Side-chain swaps in a nanobody designed against a ferredoxin

The target is a ferredoxin from the FCB group of bacteria, possibly a single domain of it.

Target sequence: MPIKVTHLREKCIGCGSCAETDPNHWTMSSKDGKAILKKSQKKGKYFIRKIDEIFLEDTKQAAELCPVNIIEVHDHSVKKKALCEQLPE

Starting nanobody, numbered sequentially rather than by an antibody scheme: QVQLQESGGGLVQAGGSLKLSCTASGLTSSTKVMGWFRQIARKKREFVASINIKNGITNYLDSVKGRFIISRDDAKNTLYLQMNSLKPEDTAVYYCAALALVREGGRVELYEYWGQGTQVTVSS

Predicted starting complex, target first:
């Protein structure tokens, strides 16, 4: 069952963590220094791609390391993710 | 080890300018991005500007584009933020940050280093 990855590219700060963590699915643009989710489709402000579930852990790690938390991973074999944001303590 | 120290904050009237500095020590070749974040009272810290250490490509928060200019002096290990056309909405504590990517035991780790912050207050 494929997983869905979404990227709010306009908020990317260009740290490169996603491309270092998951180079099969991410590269860095030489034009604007922002990450590119390879083979993604733009829908509104988001770039979206379905990825084989065998890459779930790599994709999750890329999302967790993003310092601005703009990568979401949706695994349709489990309950839909409710929230991906920084909460105050 | 890694230490960041901001300076250049202060009180300025709307329309004015300030130049923030951040001196860095202990940076390694693993450092990929340096940047500025700010915290407006009672809000979450927000990204302002960044510069890629290797290729110099910059990124900005939309509301500061055209008014703020990030730059770096490699010889002095100093990061700058030139803030022009300041507005009361720019009032915040400004933090210098450095982001490093390190591969440890086959895993990529992201290290975030932060300064103590410098207050910028823009009066109307």
């Amino acid at each position: 069952m494929p997983i869905k990855v979404t990227h709010l590219r306009e908020k990317c700060i260009g740290c490169g963590s996603c491309a270092e963590t998951d180079p099969n699915h991410w590269t860095m643009s030489s034009k604007d220094g922002k990450a590119i989710l390879k083979k993604s489709q733009k829908k509104g402000k988001y770039f979206i791609r379905k990825i084989d579930e065998i890459f779930l852990e790599d994709t999750k790690q890329a999302a967790e390391l993003c310092p601005v938390n703009i990568i979401e991973v949706h695994d349709h074999s489990v309950k839909k993710k409710a929230l991906c944001e920084q909460l105050p303590e | 080890q890694v230490q960041l120290q901001e300076s250049g904050g202060g009180l300025v009237q709307a329309g004015g300018s300030l130049k923030l500095s951040c001196t860095a020590s202990g940076l390694t070749s693993s450092t990929k991005v340096m940047g500025w974040f700010r915290q407006i009272a009672r809000k979450k810290r927000e990204f302002v500007a960044s510069i890629n250490i290797k290729n110099g490509i910059t990124n900005y928060l939309d509301s500061v584009k055209g008014r703020f200019i990030i730059s770096r002096d490699d010889a002095k290990n100093t990061l700058y933020l030139q803030m022009n056309s300041l507005k009361p909405e720019d009032t915040a504590v400004y933090y210098c940050a450095a982001l490093a990517l390190v591969r440890e035991g086959g895993r990529v780790e992201l290290y975030e280093y932060w300064g103590q912050g410098t207050q910028v207050t823009v009066s109307s």

All structures here are computed, and each effect comes from comparing predicted interfaces rather than from measurement.

The first design carries V108A in the binder's CDR3, where Val108 rests against the target's Glu20 and Leu65. Under V108A, predicted binding is worse, and the starting design remains the running best. The variant has no reliable pose, but alanine is probably too small to cover the surface that valine reaches.

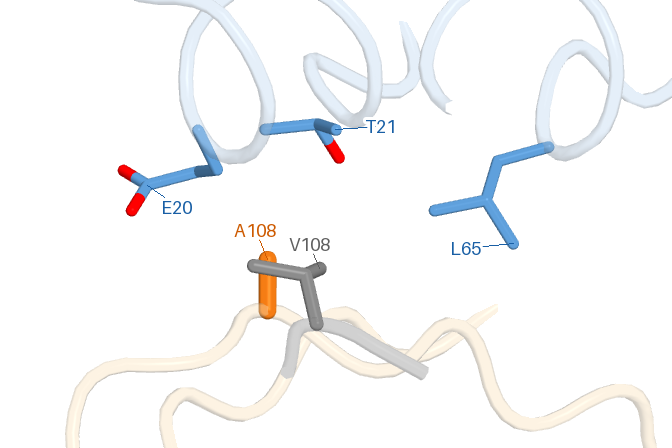
V108A near target Glu20, Thr21 and Leu65, with the old side chain gray, the new one orange and target residues blue. The close-ups each come from a single predicted structure, whose polar contacts are dashed; the discussion ignores those that don't recur across predictions.

V108K replaces the same valine, between target Glu20 and Leu65, with lysine. Following this swap, the binder is expected to bind less tightly. No dependable pose emerges. Lysine could in principle pair with Glu20, but its charged tip may be poorly suited to the nonpolar surface beside it.

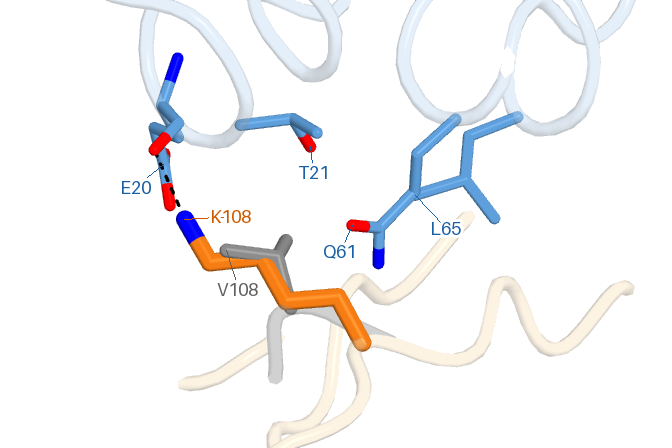
V108K with target Glu20, Thr21, Gln61 and Leu65.

N52R alters CDR2, where Asn52 only grazes the target's Gly14. Grafting it onto the running best loosens the predicted grip. The complex cannot be modelled with confidence; a plausible cause is that arginine is too long for a position so near the target's backbone.

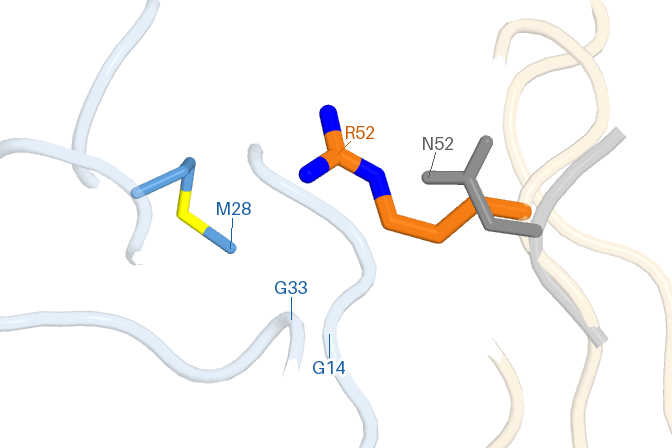
N52R beside target Gly14, Met28 and Gly33.

L110N changes a CDR3 leucine that lies against the target's Leu65 and Pro67. Between this variant and the running best, the predicted advantage goes to the running best. The variant's placement is uncertain. Both target partners are nonpolar, so an amide here probably gives up hydrophobic contact without finding a hydrogen bond in return.

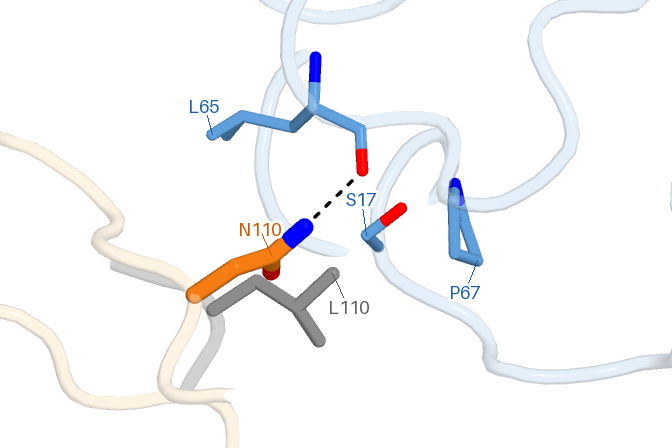
L110N with target Ser17, Leu65 and Pro67.

V108Y puts an aromatic ring in place of the valine touching target Glu20 and Leu65. The binder with V108Y is predicted to outbind the running best, and takes its place. Tyr108 lies against the target's helical Glu20 and Thr21. Elsewhere, binder Lys32 gains a salt bridge to Glu20, Asn52 a hydrogen bond to the backbone of Gly14, and Asn59 a contact with Ile13. The broad ring may seat the whole binder more favorably, so the benefit need not be purely local.

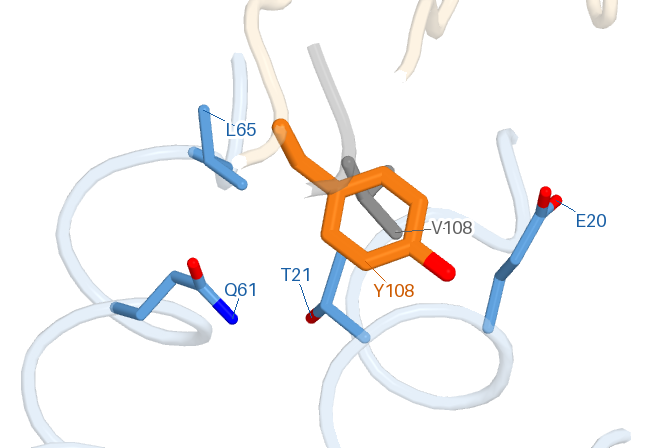
V108Y with target Glu20, Thr21, Gln61 and Leu65.

N52R is next applied to the Tyr108 design, in which Asn52 hydrogen-bonds to the target's Gly14 backbone. Under N52R, modelled binding is worse. Arg52 merely brushes target Gly14, Cys15, Gly16 and Met28, and the hydrogen bond is gone. The short amide appears to fit this loop in a way that the longer side chain cannot.

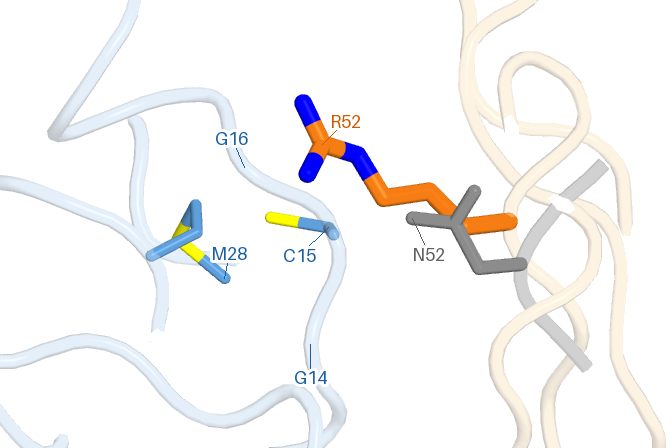
N52R with target Gly14, Cys15, Gly16 and Met28.

I57P places proline in CDR2, where Ile57 sits against the target's Gly33. Following the swap, the binder is predicted to hold the target less tightly. Pro57 still meets Gly33, but binder Leu101 loses contact with target Thr21. Proline's restricted backbone may shift how the binder sits, although the local contacts do not show a cause.

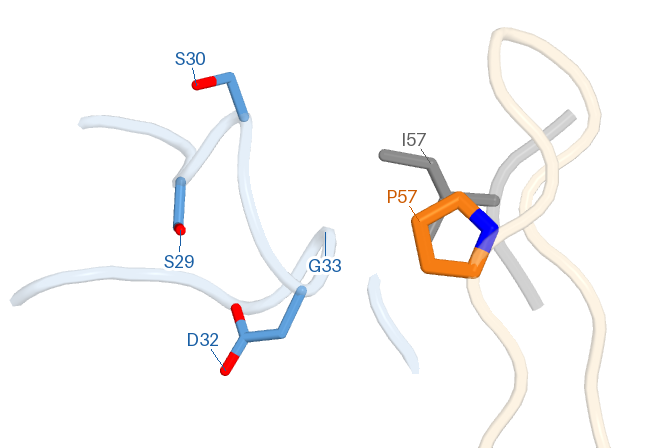
I57P near target Ser29, Ser30, Asp32 and Gly33.

L99G removes the CDR3 side chain that touches the target's Pro67. Grafting L99G onto the running best greatly weakens its predicted hold, and no trustworthy pose is found. Glycine probably leaves a gap over the proline ring and may also make CDR3 more flexible.

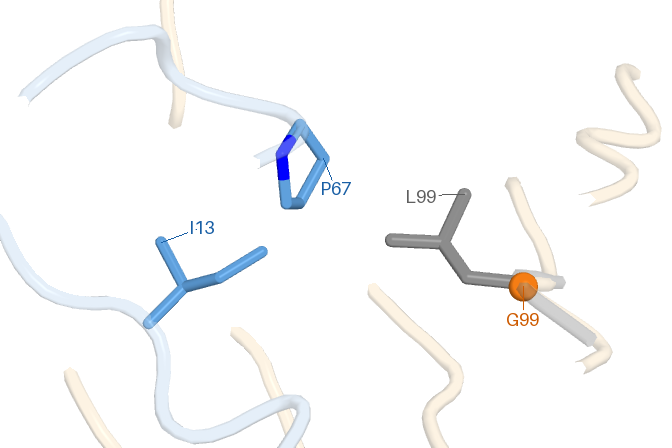
L99G, laid onto the earlier design's pose, with target Ile13 and Pro67.

K32E reverses the charge of the binder's CDR1 Lys32, which forms a salt bridge with target Glu20. Against the running best, the variant is at a large predicted disadvantage. Its pose is unresolved, but the likely explanation is that an attraction to Glu20 becomes a repulsion.

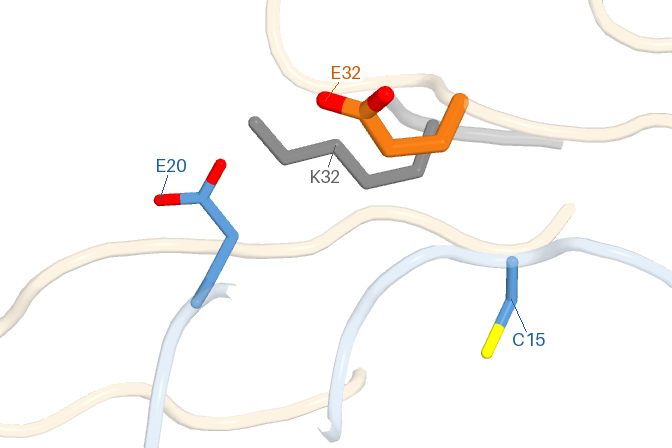
K32E with target Cys15 and Glu20.

N59Q lengthens by one methylene a CDR2 side chain that contacts the target's Ile13 and Lys34. The binder with N59Q outperforms the running best in the prediction, so the swap is carried forward with V108Y. Gln59 keeps both contacts and adds a hydrogen bond to the backbone of target Asp32. The extra length apparently brings the amide within reach of that loop.

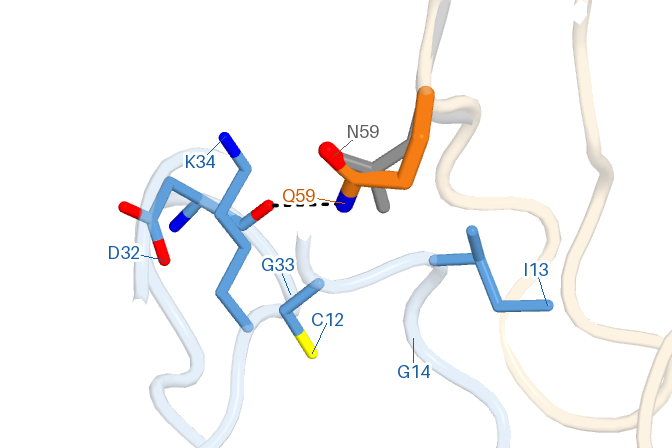
N59Q with target Ile13, Asp32, Gly33 and Lys34.

I57P is then made alongside Gln59, with Ile57 still resting on target Gly33. Under this swap, computed binding is worse. Pro57 retains the Gly33 contact, so the contacts do not explain the decline. Its recurrence in two backgrounds is consistent with CDR2 tolerating proline poorly at this position.

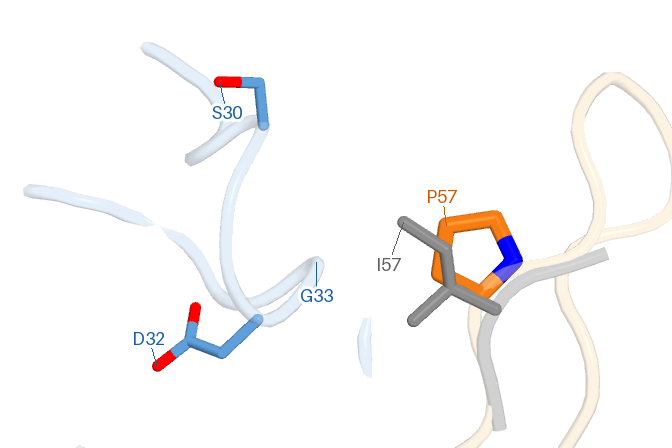
I57P beside target Ser30, Asp32 and Gly33.

S50W puts tryptophan at the binder's CDR2 Ser50, which hydrogen-bonds to the backbone of target Ile13. Following S50W, the binder is expected to bind far less tightly. No credible pose is obtained. A serine that reaches the target's backbone implies close quarters, and the bulky indole probably cannot fit there.

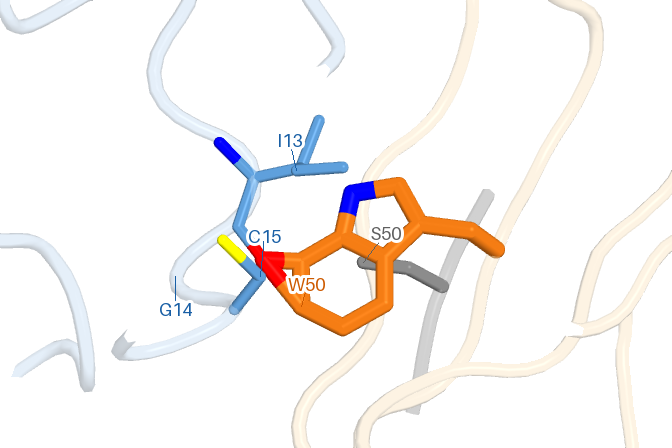
S50W with target Ile13, Gly14 and Cys15.

Y108D exchanges the binder's ring on target Glu20 and Thr21 for a short acid. Grafting it onto the running best loosens the modelled grip. Asp108 hydrogen-bonds to Thr21, but the ring's packing disappears, as does the contact between binder Leu101 and Thr21. The new bond seems not to repay the lost surface, and a negative charge near Glu20 may add to the cost.

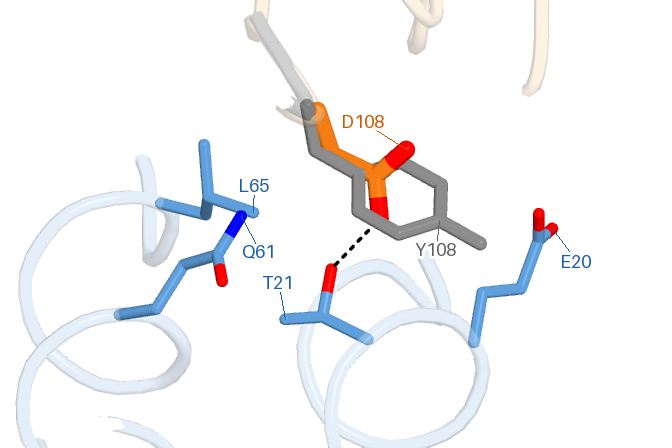
Y108D with target Glu20, Thr21, Gln61 and Leu65.

Y108V restores the original valine in place of the tyrosine on target Glu20 and Thr21, while keeping Gln59. In this comparison, the prediction favors the running best. Val108 returns to Glu20 and Leu65, and the binder loses the Lys32 salt bridge, the Asn52 hydrogen bond and Leu101's contact with Thr21. This reversal supports the inference that the tyrosine helps position residues in all three CDRs.

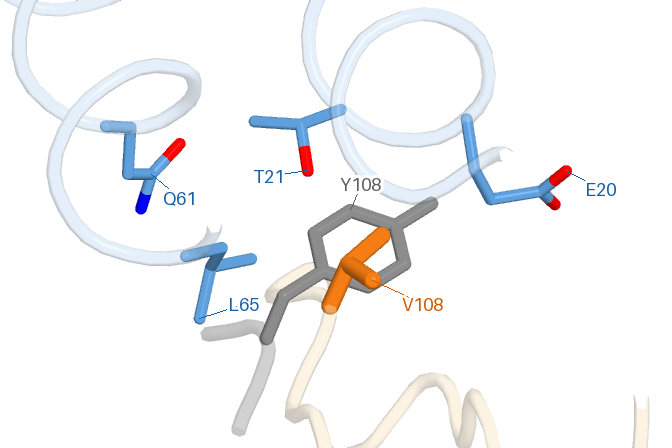
Y108V with target Glu20, Thr21, Gln61 and Leu65.

S50T adds a methyl group to the binder serine that bonds to the target's Ile13 backbone. The binder with S50T is predicted to underperform the running best. Thr50 preserves the hydrogen bond and also packs against Ile13, so the contacts alone do not account for the result. Taken with the tryptophan variant, it suggests a site with little room for anything larger than serine.

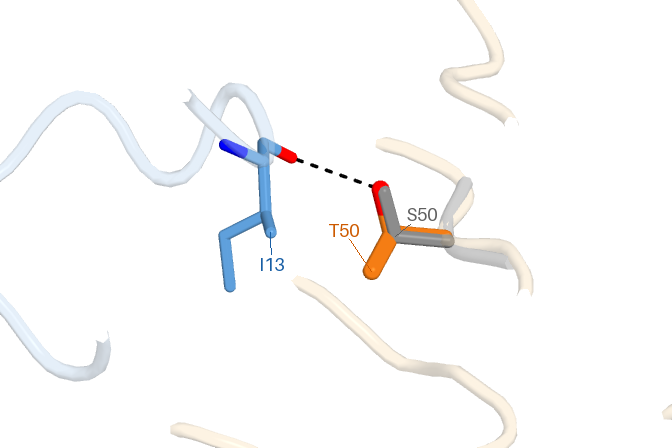
S50T with target Ile13.

K32E is now made in the design carrying Gln59, where binder Lys32 still pairs with target Glu20. Under K32E, predicted binding is worse. Here the model places Glu32 close to Glu20, with two negative charges in place of the salt bridge. That arrangement supports repulsion as a reason in both backgrounds.

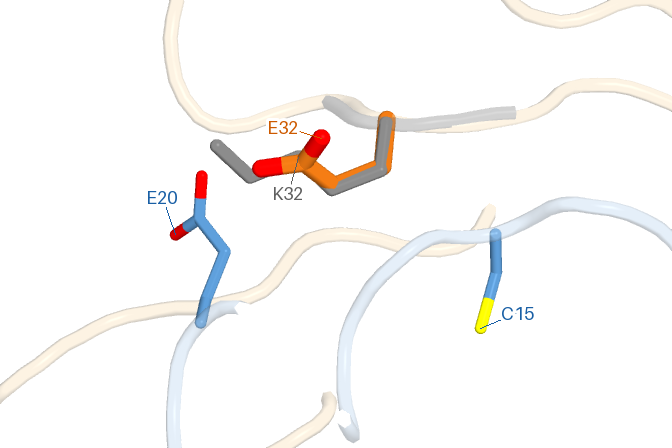
K32E beside target Cys15 and Glu20.

L101N changes the CDR3 leucine lying along the target's helical Ser17, Glu20 and Thr21. Following this swap, the binder is predicted to bind much less tightly. Asn101 touches Ser17 and hydrogen-bonds to Glu20, but no longer packs against Glu20 or Thr21. A close approach between the like charges of binder Asp62 and target Glu10 also disappears, without rescuing the design. Nonpolar coverage of this helix seems to matter more than an added polar bond.

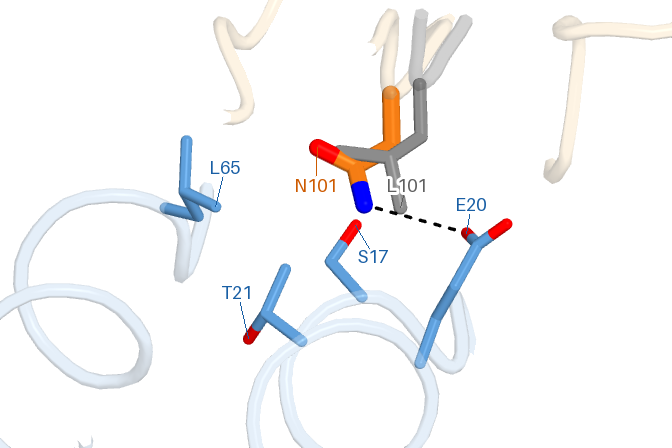
L101N with target Ser17, Glu20, Thr21 and Leu65.

L99Y introduces tyrosine at the CDR3 leucine that contacts target Pro67. Grafting L99Y onto the running best improves its predicted grip, and the swap is kept. Tyr99 touches both Ile13 and Pro67, spanning two target loops. Binder Tyr108 trades its contact with Glu20 for one with Leu65, and binder Asp62 is no longer close to target Glu10. The wider hydrophobic contact is a likely cause, perhaps aided by the reduced repulsion.

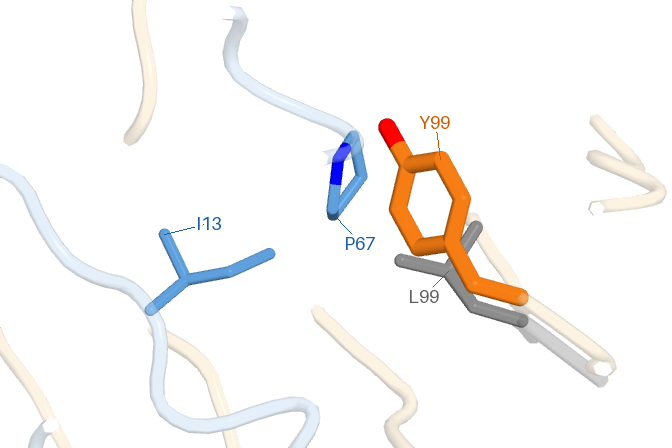
L99Y with target Ile13 and Pro67.

The best design overall is N59Q+L99Y+V108Y. It has a confidently modelled interface and is predicted to bind far better than the starting nanobody.

Final sequence: QVQLQESGGGLVQAGGSLKLSCTASGLTSSTKVMGWFRQIARKKREFVASINIKNGITQYLDSVKGRFIISRDDAKNTLYLQMNSLKPEDTAVYYCAAYALVREGGRYELYEYWGQGTQVTVSS

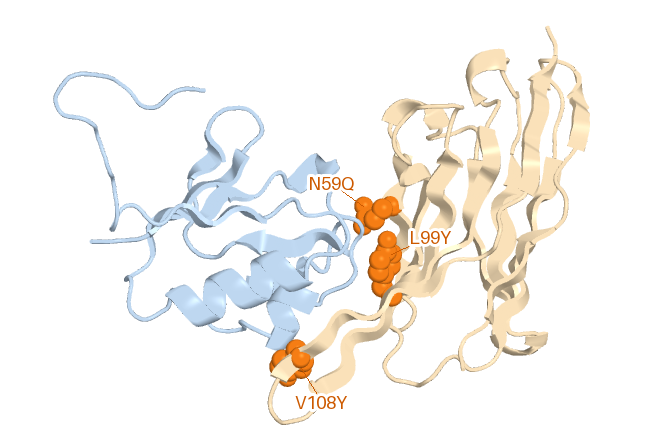
The whole final complex, with the target pale blue, the binder pale orange and the side chains that differ from the start as orange spheres.

For this target, the predictions favor large, uncharged side chains in CDR3. Binder Tyr99 spans target Ile13 and Pro67, Leu101 covers Ser17, Glu20, Thr21 and Leu65, Tyr108 meets Thr21 and Leu65, and Leu110 lies on Leu65 and Pro67. Tyrosine is the best residue tried at 99 and 108, and leucine is preferred to asparagine at 101 and 110. Shrinking these side chains or replacing them with short polar or charged ones is disfavored, even when a new hydrogen bond forms.

In CDR2, the predictions favor polar side chains sized to reach the target's backbone: serine at 50 for Ile13, asparagine at 52 for Gly14 and glutamine at 59 for Asp32, with isoleucine at 57 against Gly33. In CDR1 they favor lysine at 32 opposite target Glu20. Binder Val33 and Phe47 add nonpolar contacts with target Cys15 and Ile13, respectively, but neither is varied here. The modelled results argue against extra bulk at 50, arginine at 52, proline at 57 and an acid facing Glu20.